# Mutating a minibinder against a MarR family protein

The target is a MarR family protein from Rhodobacterales.

Target sequence: MKRTEGQYVPLPYAQLKSPAWRSLSGAAVKLWLELHGRYNGGNNGRLTLSYAEAAEALGMGKASVQRAYKELMEHGFLALEKEGDWYSRRAHEWRLTTKPMDRARSREAATMDWRDWRSKSQEFRSEPLMDDGPVD

Starting binder: SERERAIRRVMREFERAMARIAAGDEAAWSTFAALTDRLSRLLEEPPTLRIFMQRVGGRLLPYAVDLIPDSEQAAEQ

Structure prediction before any mutation:
Amino acid sequence: MKRTEGQYVPLPYAQLKSPAWRSLSGAAVKLWLELHGRYNGGNNGRLTLSYAEAAEALGMGKASVQRAYKELMEHGFLALEKEGDWYSRRAHEWRLTTKPMDRARSREAATMDWRDWRSKSQEFRSEPLMDDGPVD
Amino acid sequence: SERERAIRRVMREFERAMARIAAGDEAAWSTFAALTDRLSRLLEEPPTLRIFMQRVGGRLLPYAVDLIPDSEQAAEQ
């Protein structure tokens, strides 16, 4: 078996239908795909792409890159595993929430944090979320 | 069916958006994202969208998309 993420990136039905995915900007989708292109099957949680590197690779301004990272984190597609250090020039280390993460003696399943994301309209309500059924 | 025809139209629009992206039209990334939303509104059965990527001159570009059943996608993982 050989399936590298460099051949394709899967977008399962549940993710495709999710409010978290459907509300992503084009810039966020572009960044998410770039990070998937750098995922090699074993480096989740250690993905590095500095804001400057992302700006160059994506052809985006620094502010746009920062907003795209924040959007992916807020929507549950990306998690910060190890904070970088500007003075030591160490980049942030990222985890794709849609992929498993290797540990020394185990492989942790994808956390799929995007399933829990709520829109601003849902956050505005002071009551618990209700199950209103599918949204067209 | 009408729904199946609409899905095929969306898939053709993906092809056009990917061609625009490859030609350097950055606005087409917003179109690409919007097409995933349009597709989600048409799907009633659980397929996975596969987005095929290639790196050209340091840029990672989508060049093809396909729909396969979620069960087939899971078996390949």

Every structure and binding effect described here is computed, and none has been measured.

## Round 1: Proline 47 to glutamate

Would changing proline 47 to glutamate make the binder better? Probably not; its predicted binding is far worse. Pro47, in the binder's first strand, rests against target Tyr13 and shares a backbone hydrogen bond with it. With glutamate, no reliable bound arrangement emerges. A negative charge may be unwelcome beside this aromatic ring. The starting design remains the current lead.

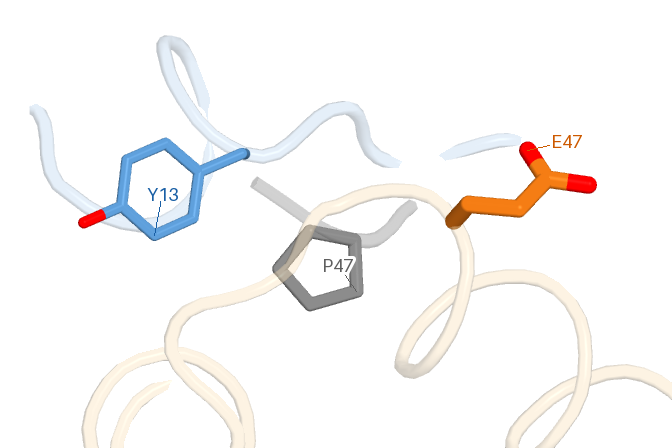
Proline 47 to glutamate, overlaid on the earlier pose near target Tyr13, with the old side chain gray, the new one orange and target residues blue. Each close-up shows one of several predicted models, with close polar atoms joined by dashes; the discussion ignores those that don't recur across predictions.

## Round 2: Leucine 49 to lysine

Does changing leucine 49 to lysine raise, lower or preserve binding? It is predicted to lower it sharply. Leu49, further along the same strand, meets target Leu11 through both backbone pairing and nonpolar contact. The lysine variant cannot be placed on the target with any certainty, plausibly because burying a charge against leucine is costly. The mutation is dropped.

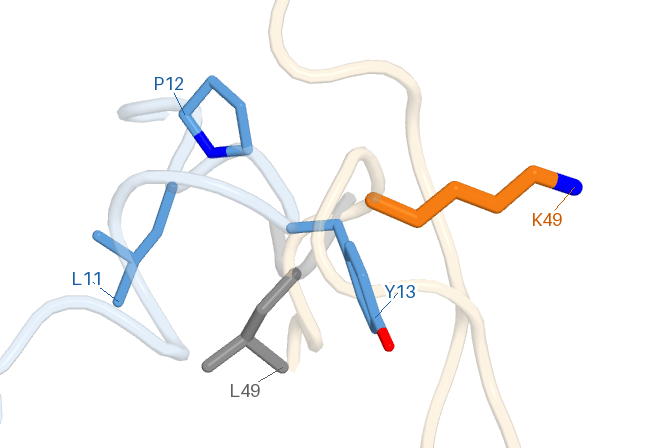
Leucine 49 to lysine, overlaid on the earlier pose, with target Leu11, Pro12 and Tyr13.

## Round 3: Arginine 59 to tyrosine

Does changing arginine 59 to tyrosine leave binding intact? No, it severely impairs modelled binding. Arg59, in the binder's second strand, lies near target Lys30, so removing its positive charge might seem helpful. Yet the variant has no dependable docked structure and is discarded. The contacts do not explain why.

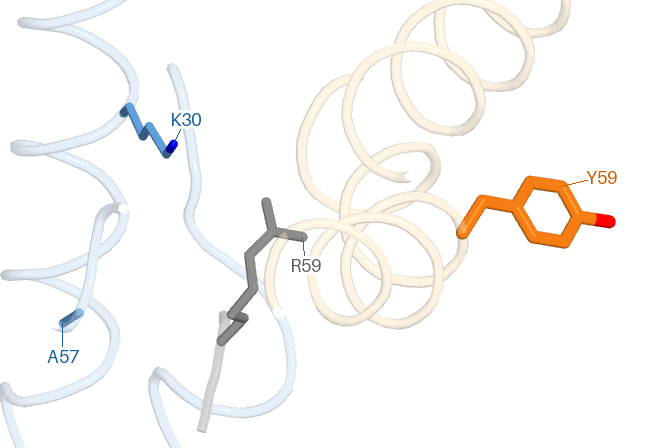
Arginine 59 to tyrosine, overlaid on the earlier pose, with target Lys30 and Ala57.

## Round 4: Leucine 39 to tryptophan

Would the leucine 39 to tryptophan variant bind less well than the current lead? Yes, it is expected to bind far less well. Leu39, on the binder's second helix, nestles against target Leu16. With tryptophan, the binding mode becomes uncertain. Both side chains are hydrophobic, which suggests that the double ring is too bulky. Leucine stays.

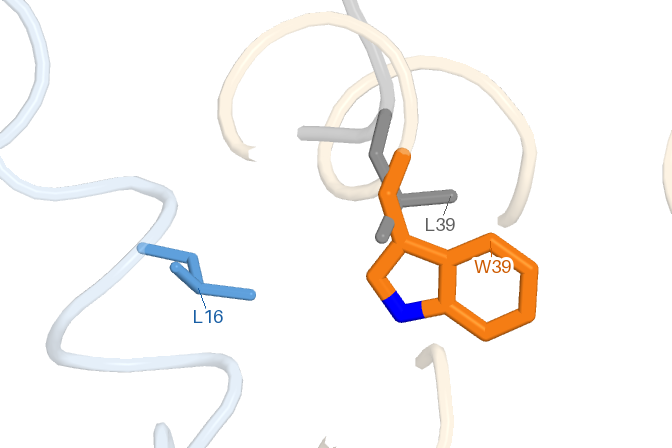
Leucine 39 to tryptophan, with target Leu16.

## Round 5: Glutamate 45 to threonine

Would changing glutamate 45 to threonine make the binder better? Probably, yes; predicted binding improves. This binder loop position only grazes target Tyr13, before and after. Elsewhere, binder Trp29 gains a contact with target Gly26, while binder Leu39 loses its contact with target Leu16.

Direct contacts offer no clear explanation, though a shorter, uncharged side chain may help the loop settle. This variant becomes the current lead.

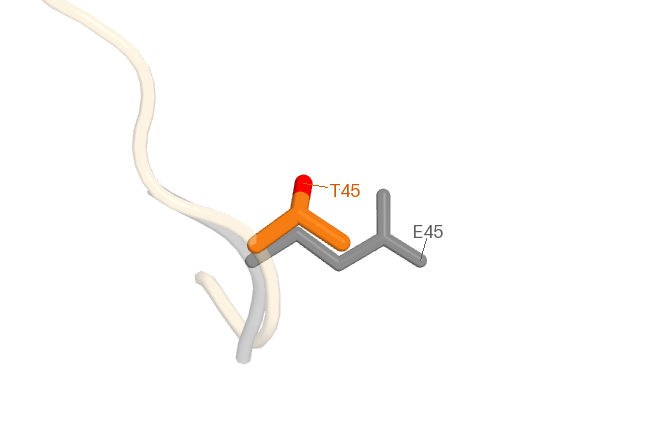
Glutamate 45 to threonine, with no target residue close enough to be drawn.

## Round 6: Leucine 49 to isoleucine

Does changing leucine 49 to isoleucine raise, lower or preserve binding? It lowers it, according to the prediction. Isoleucine keeps leucine's backbone bond and nonpolar contact with target Leu11 and also reaches target Leu16. Binder Asp66 gains a salt bridge to target Arg3.

However, binder Pro47 loses its backbone bond to target Tyr13, and binder Thr48 loses contact with target Pro10 and Leu11. Isoleucine's shape may fit at the expense of its neighbors along the strand. The current lead keeps leucine.

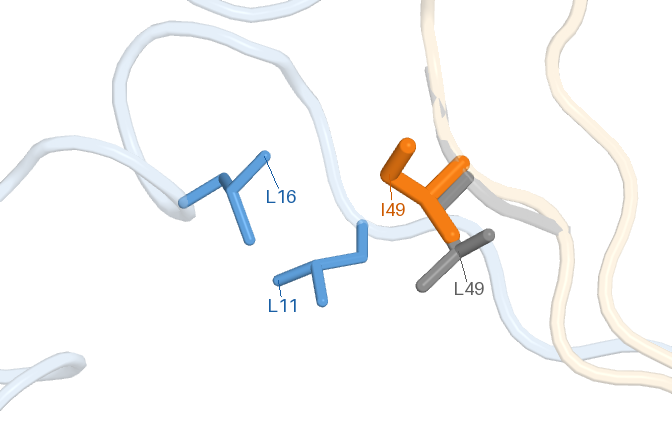
Leucine 49 to isoleucine, with target Leu11 and Leu16.

## Round 7: Alanine 33 to leucine

Does changing alanine 33 to leucine leave binding intact? No, computed binding is far weaker. Ala33, on the binder's second helix, sits against target Val29, and leucine does too. Meanwhile, binder Ile51 trades target Leu33 for target Leu11. The larger side chain may crowd a close approach between the proteins, with effects that reach the strand. It is not kept.

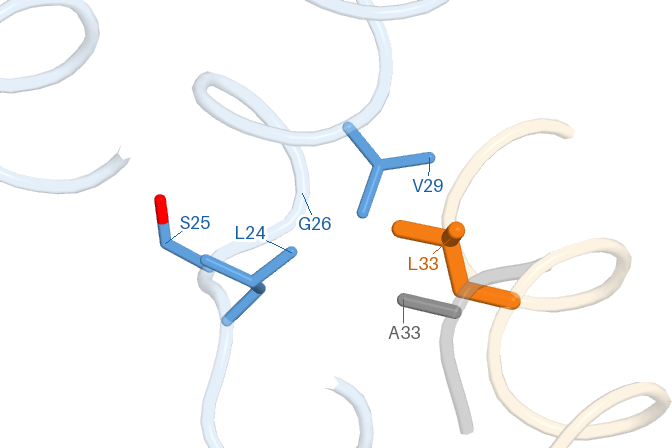
Alanine 33 to leucine, with target Leu24, Ser25, Gly26 and Val29.

## Round 8: Alanine 33 to asparagine

Would the alanine 33 to asparagine variant bind less well than the current lead? Yes, far less well in the prediction. Asparagine gives up alanine's contact with target Val29 and merely brushes target Arg22.

The binder shifts, and although some new contacts form, its Glu26 and Trp29 let go of target Lys30 and its Thr36 loses a hydrogen bond to target Trp21. Since both a nonpolar and a polar replacement fare badly, small size is probably what matters. Alanine stays.

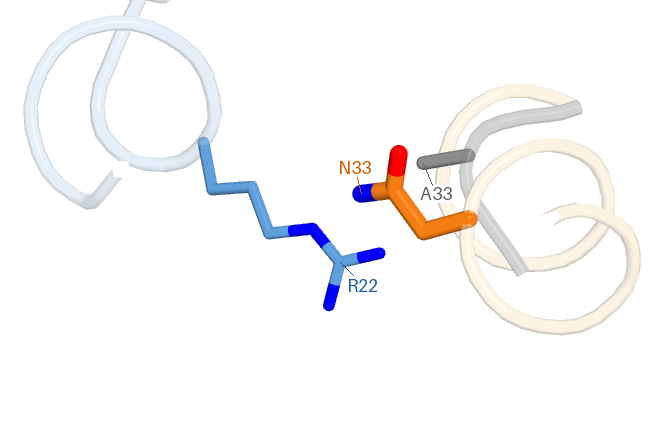
Alanine 33 to asparagine, with the old binder overlaid on the new pose near target Arg22.

## Round 9: Serine 40 to glutamate

Would changing serine 40 to glutamate make the binder better? Probably not; modelled binding looks much worse. Ser40, on the binder's second helix, tucks against target Leu16 and Lys17 and has a backbone hydrogen bond with the latter. Glutamate might seem a natural partner for lysine, but the variant yields no trustworthy complex and is set aside. The site may be too tight for a long, charged side chain.

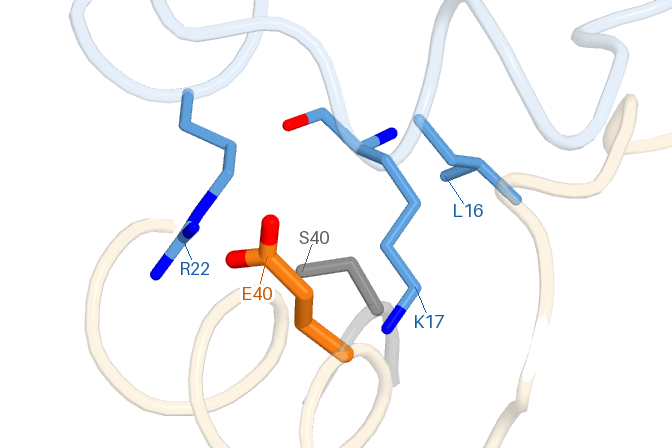
Serine 40 to glutamate, overlaid on the earlier pose, with target Leu16, Lys17 and Arg22.

## Round 10: Leucine 43 to glutamate

Does changing leucine 43 to glutamate raise, lower or preserve binding? It is expected to lower it greatly. Leu43, in the loop after the binder's second helix, leans on target Tyr13 and has a backbone hydrogen bond with target Lys17. Glutamate still touches Tyr13, and the hydrogen bond moves to that residue.

Binder Thr48 also parts from target Leu11, and binder Gln73 no longer lies against target Tyr8. As in round 1, a carboxylate seems a poor neighbor for the target's Tyr13 ring. Leucine is retained.

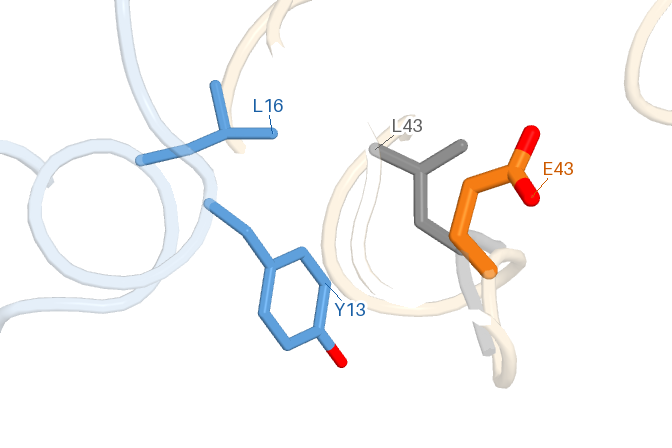
Leucine 43 to glutamate, with target Tyr13 and Leu16.

## Round 11: Proline 47 to tyrosine

Does changing proline 47 to tyrosine leave binding intact? Yes, and it is predicted to improve it. Tyrosine keeps the backbone bond to target Tyr13, though it loses proline's side-chain contact there. Binder Leu39 regains target Leu16, and binder Asp70 forms a hydrogen bond to the backbone of target Tyr13. Less favorably, binder Arg50 comes near the positive charge of target Arg3.

The benefit may be indirect, with a less constrained strand letting other residues settle. Removing proline cannot be enough, since glutamate fares badly here. The current lead now carries Thr45 and Tyr47.

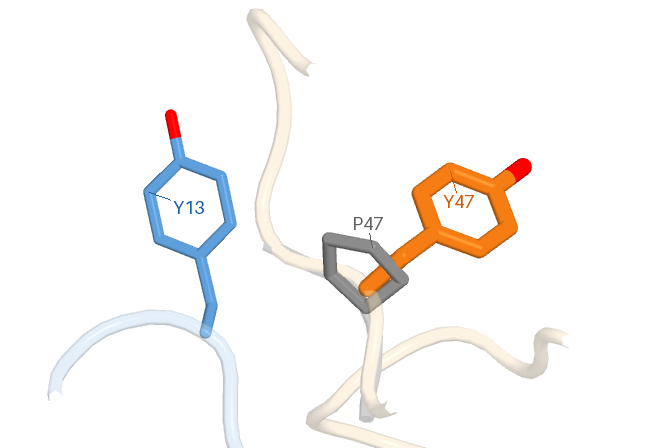
Proline 47 to tyrosine, with target Tyr13.

## Round 12: Leucine 49 to valine

Would the leucine 49 to valine variant bind less well than the current lead? No, it is expected to bind about as well. Valine preserves both interactions with target Leu11 and picks up target Leu16, which binder Leu39 releases. Binder Leu43 exchanges its nonpolar contact with target Tyr13 for a backbone hydrogen bond.

Unlike isoleucine, valine leaves the neighboring strand pairing intact. Its smaller size may help, but position 47 has also changed since round 6, so the comparison is imperfect. With no gain, Leu49 stays.

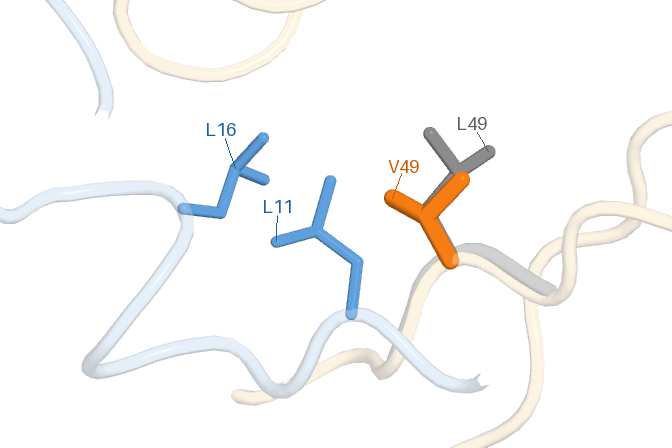
Leucine 49 to valine, with target Leu11 and Leu16.

## Round 13: Phenylalanine 52 to methionine

Would changing phenylalanine 52 to methionine make the binder better? Probably not; predicted binding looks unchanged. Phe52, in the binder's first strand, lies against target Gly6 and Tyr8. Methionine keeps only Tyr8, and binder Arg50 is no longer close to target Arg3. A flexible nonpolar chain apparently serves about as well as the ring, and the current lead stands.

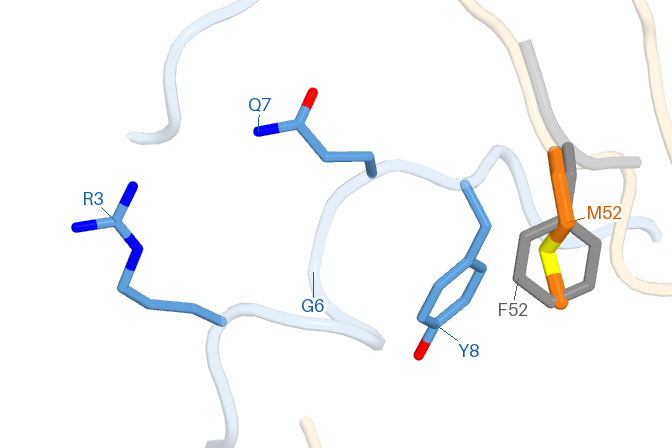
Phenylalanine 52 to methionine, with target Arg3, Gly6, Gln7 and Tyr8.

## Round 14: Phenylalanine 52 to tyrosine

Does changing phenylalanine 52 to tyrosine raise, lower or preserve binding? It is computed to preserve it. Like methionine, tyrosine holds target Tyr8 and drops target Gly6, and the same two arginines separate. Together, these rounds suggest that the Gly6 contact is dispensable. Phenylalanine remains in place.

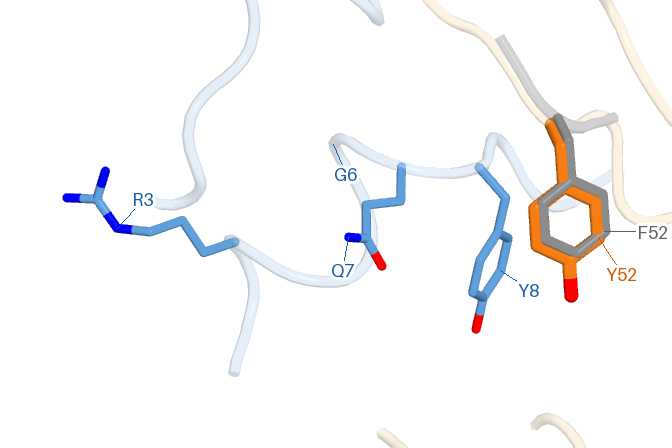
Phenylalanine 52 to tyrosine, with target Arg3, Gly6, Gln7 and Tyr8.

## Round 15: Aspartate 66 to arginine

Does changing aspartate 66 to arginine leave binding intact? Yes, modelled binding is essentially untouched. Asp66, in the binder's second strand, forms a salt bridge with target Arg3, whereas arginine forms one with target Glu5. Binder Arg50 also leaves the vicinity of target Arg3 and gains a hydrogen bond to target Tyr8. The reversal is probably tolerated because the target offers both charges nearby. The current lead keeps aspartate.

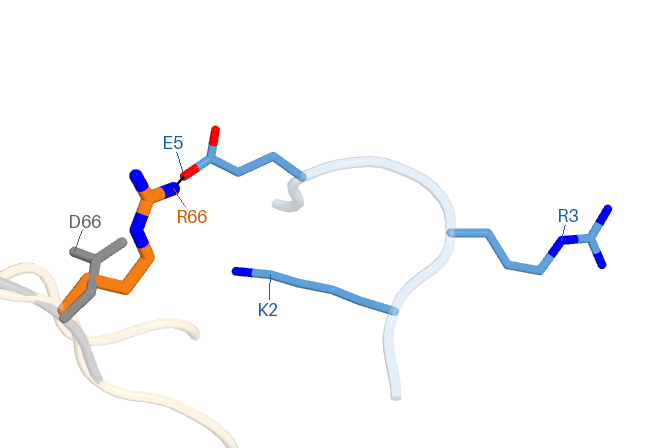
Aspartate 66 to arginine, with target Lys2, Arg3 and Glu5.

## Round 16: Arginine 50 to glutamine

Would the arginine 50 to glutamine variant bind less well than the current lead? Yes, its predicted binding is far weaker. Arg50, in the binder's first strand, rests on target Tyr8 despite the nearby charge of target Arg3. Glutamine contacts target Ser106 instead, and binder Phe52 loses target Gly6. Arginine's flat, positive end suits aromatic rings, and that attraction may outweigh the repulsion. The mutation is dropped.

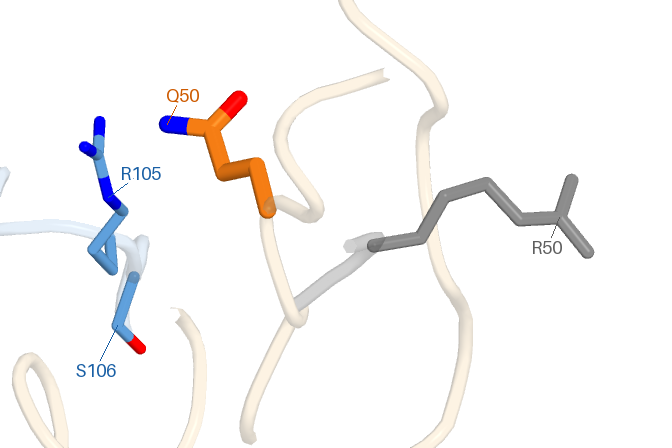
Arginine 50 to glutamine, with the old binder overlaid on the new pose near target Arg105 and Ser106.

## The final design

The best design is the lead from round 11, combining glutamate 45 to threonine with proline 47 to tyrosine. It is predicted to bind far better than the starting design, and its interface is modelled with confidence.

Final binder: SERERAIRRVMREFERAMARIAAGDEAAWSTFAALTDRLSRLLETPYTLRIFMQRVGGRLLPYAVDLIPDSEQAAEQ

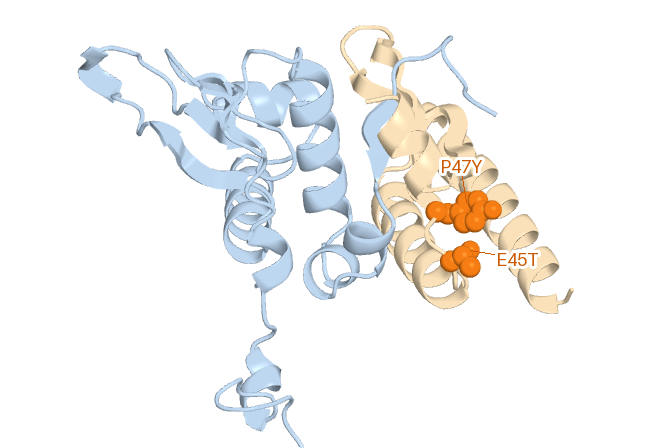
The whole final complex, with the target pale blue, the binder pale orange and the mutated side chains, Thr45 and Tyr47, as orange spheres.

## What this target wants from a binder

The predictions favor a strand that pairs with the target's backbone, joining binder positions 47, 49, 51 and 53 to target Tyr13, Leu11, Val9 and Gln7. Along that binder strand, they favor tyrosine at 47, leucine or valine at 49, and arginine at 50. Position 52 accepts phenylalanine, methionine or tyrosine against target Tyr8.

The binder's second helix supplies another contact surface. It fares best with small residues at 33 and 40 and leucine at 39, followed by leucine at 43 and threonine at 45 in the loop. Salt bridges from binder Glu26, Asp37 and Arg55 to target Lys30, Arg22 and Glu34 also appear, though no round tests them. Binder position 66 tolerates either charge.

The predictions argue against glutamate at binder positions 40, 43 and 47, lysine or isoleucine at 49, and added bulk at 33 or 39. They also favor keeping binder Arg50 and Arg59, even where a nearby positive charge on the target makes replacement look attractive.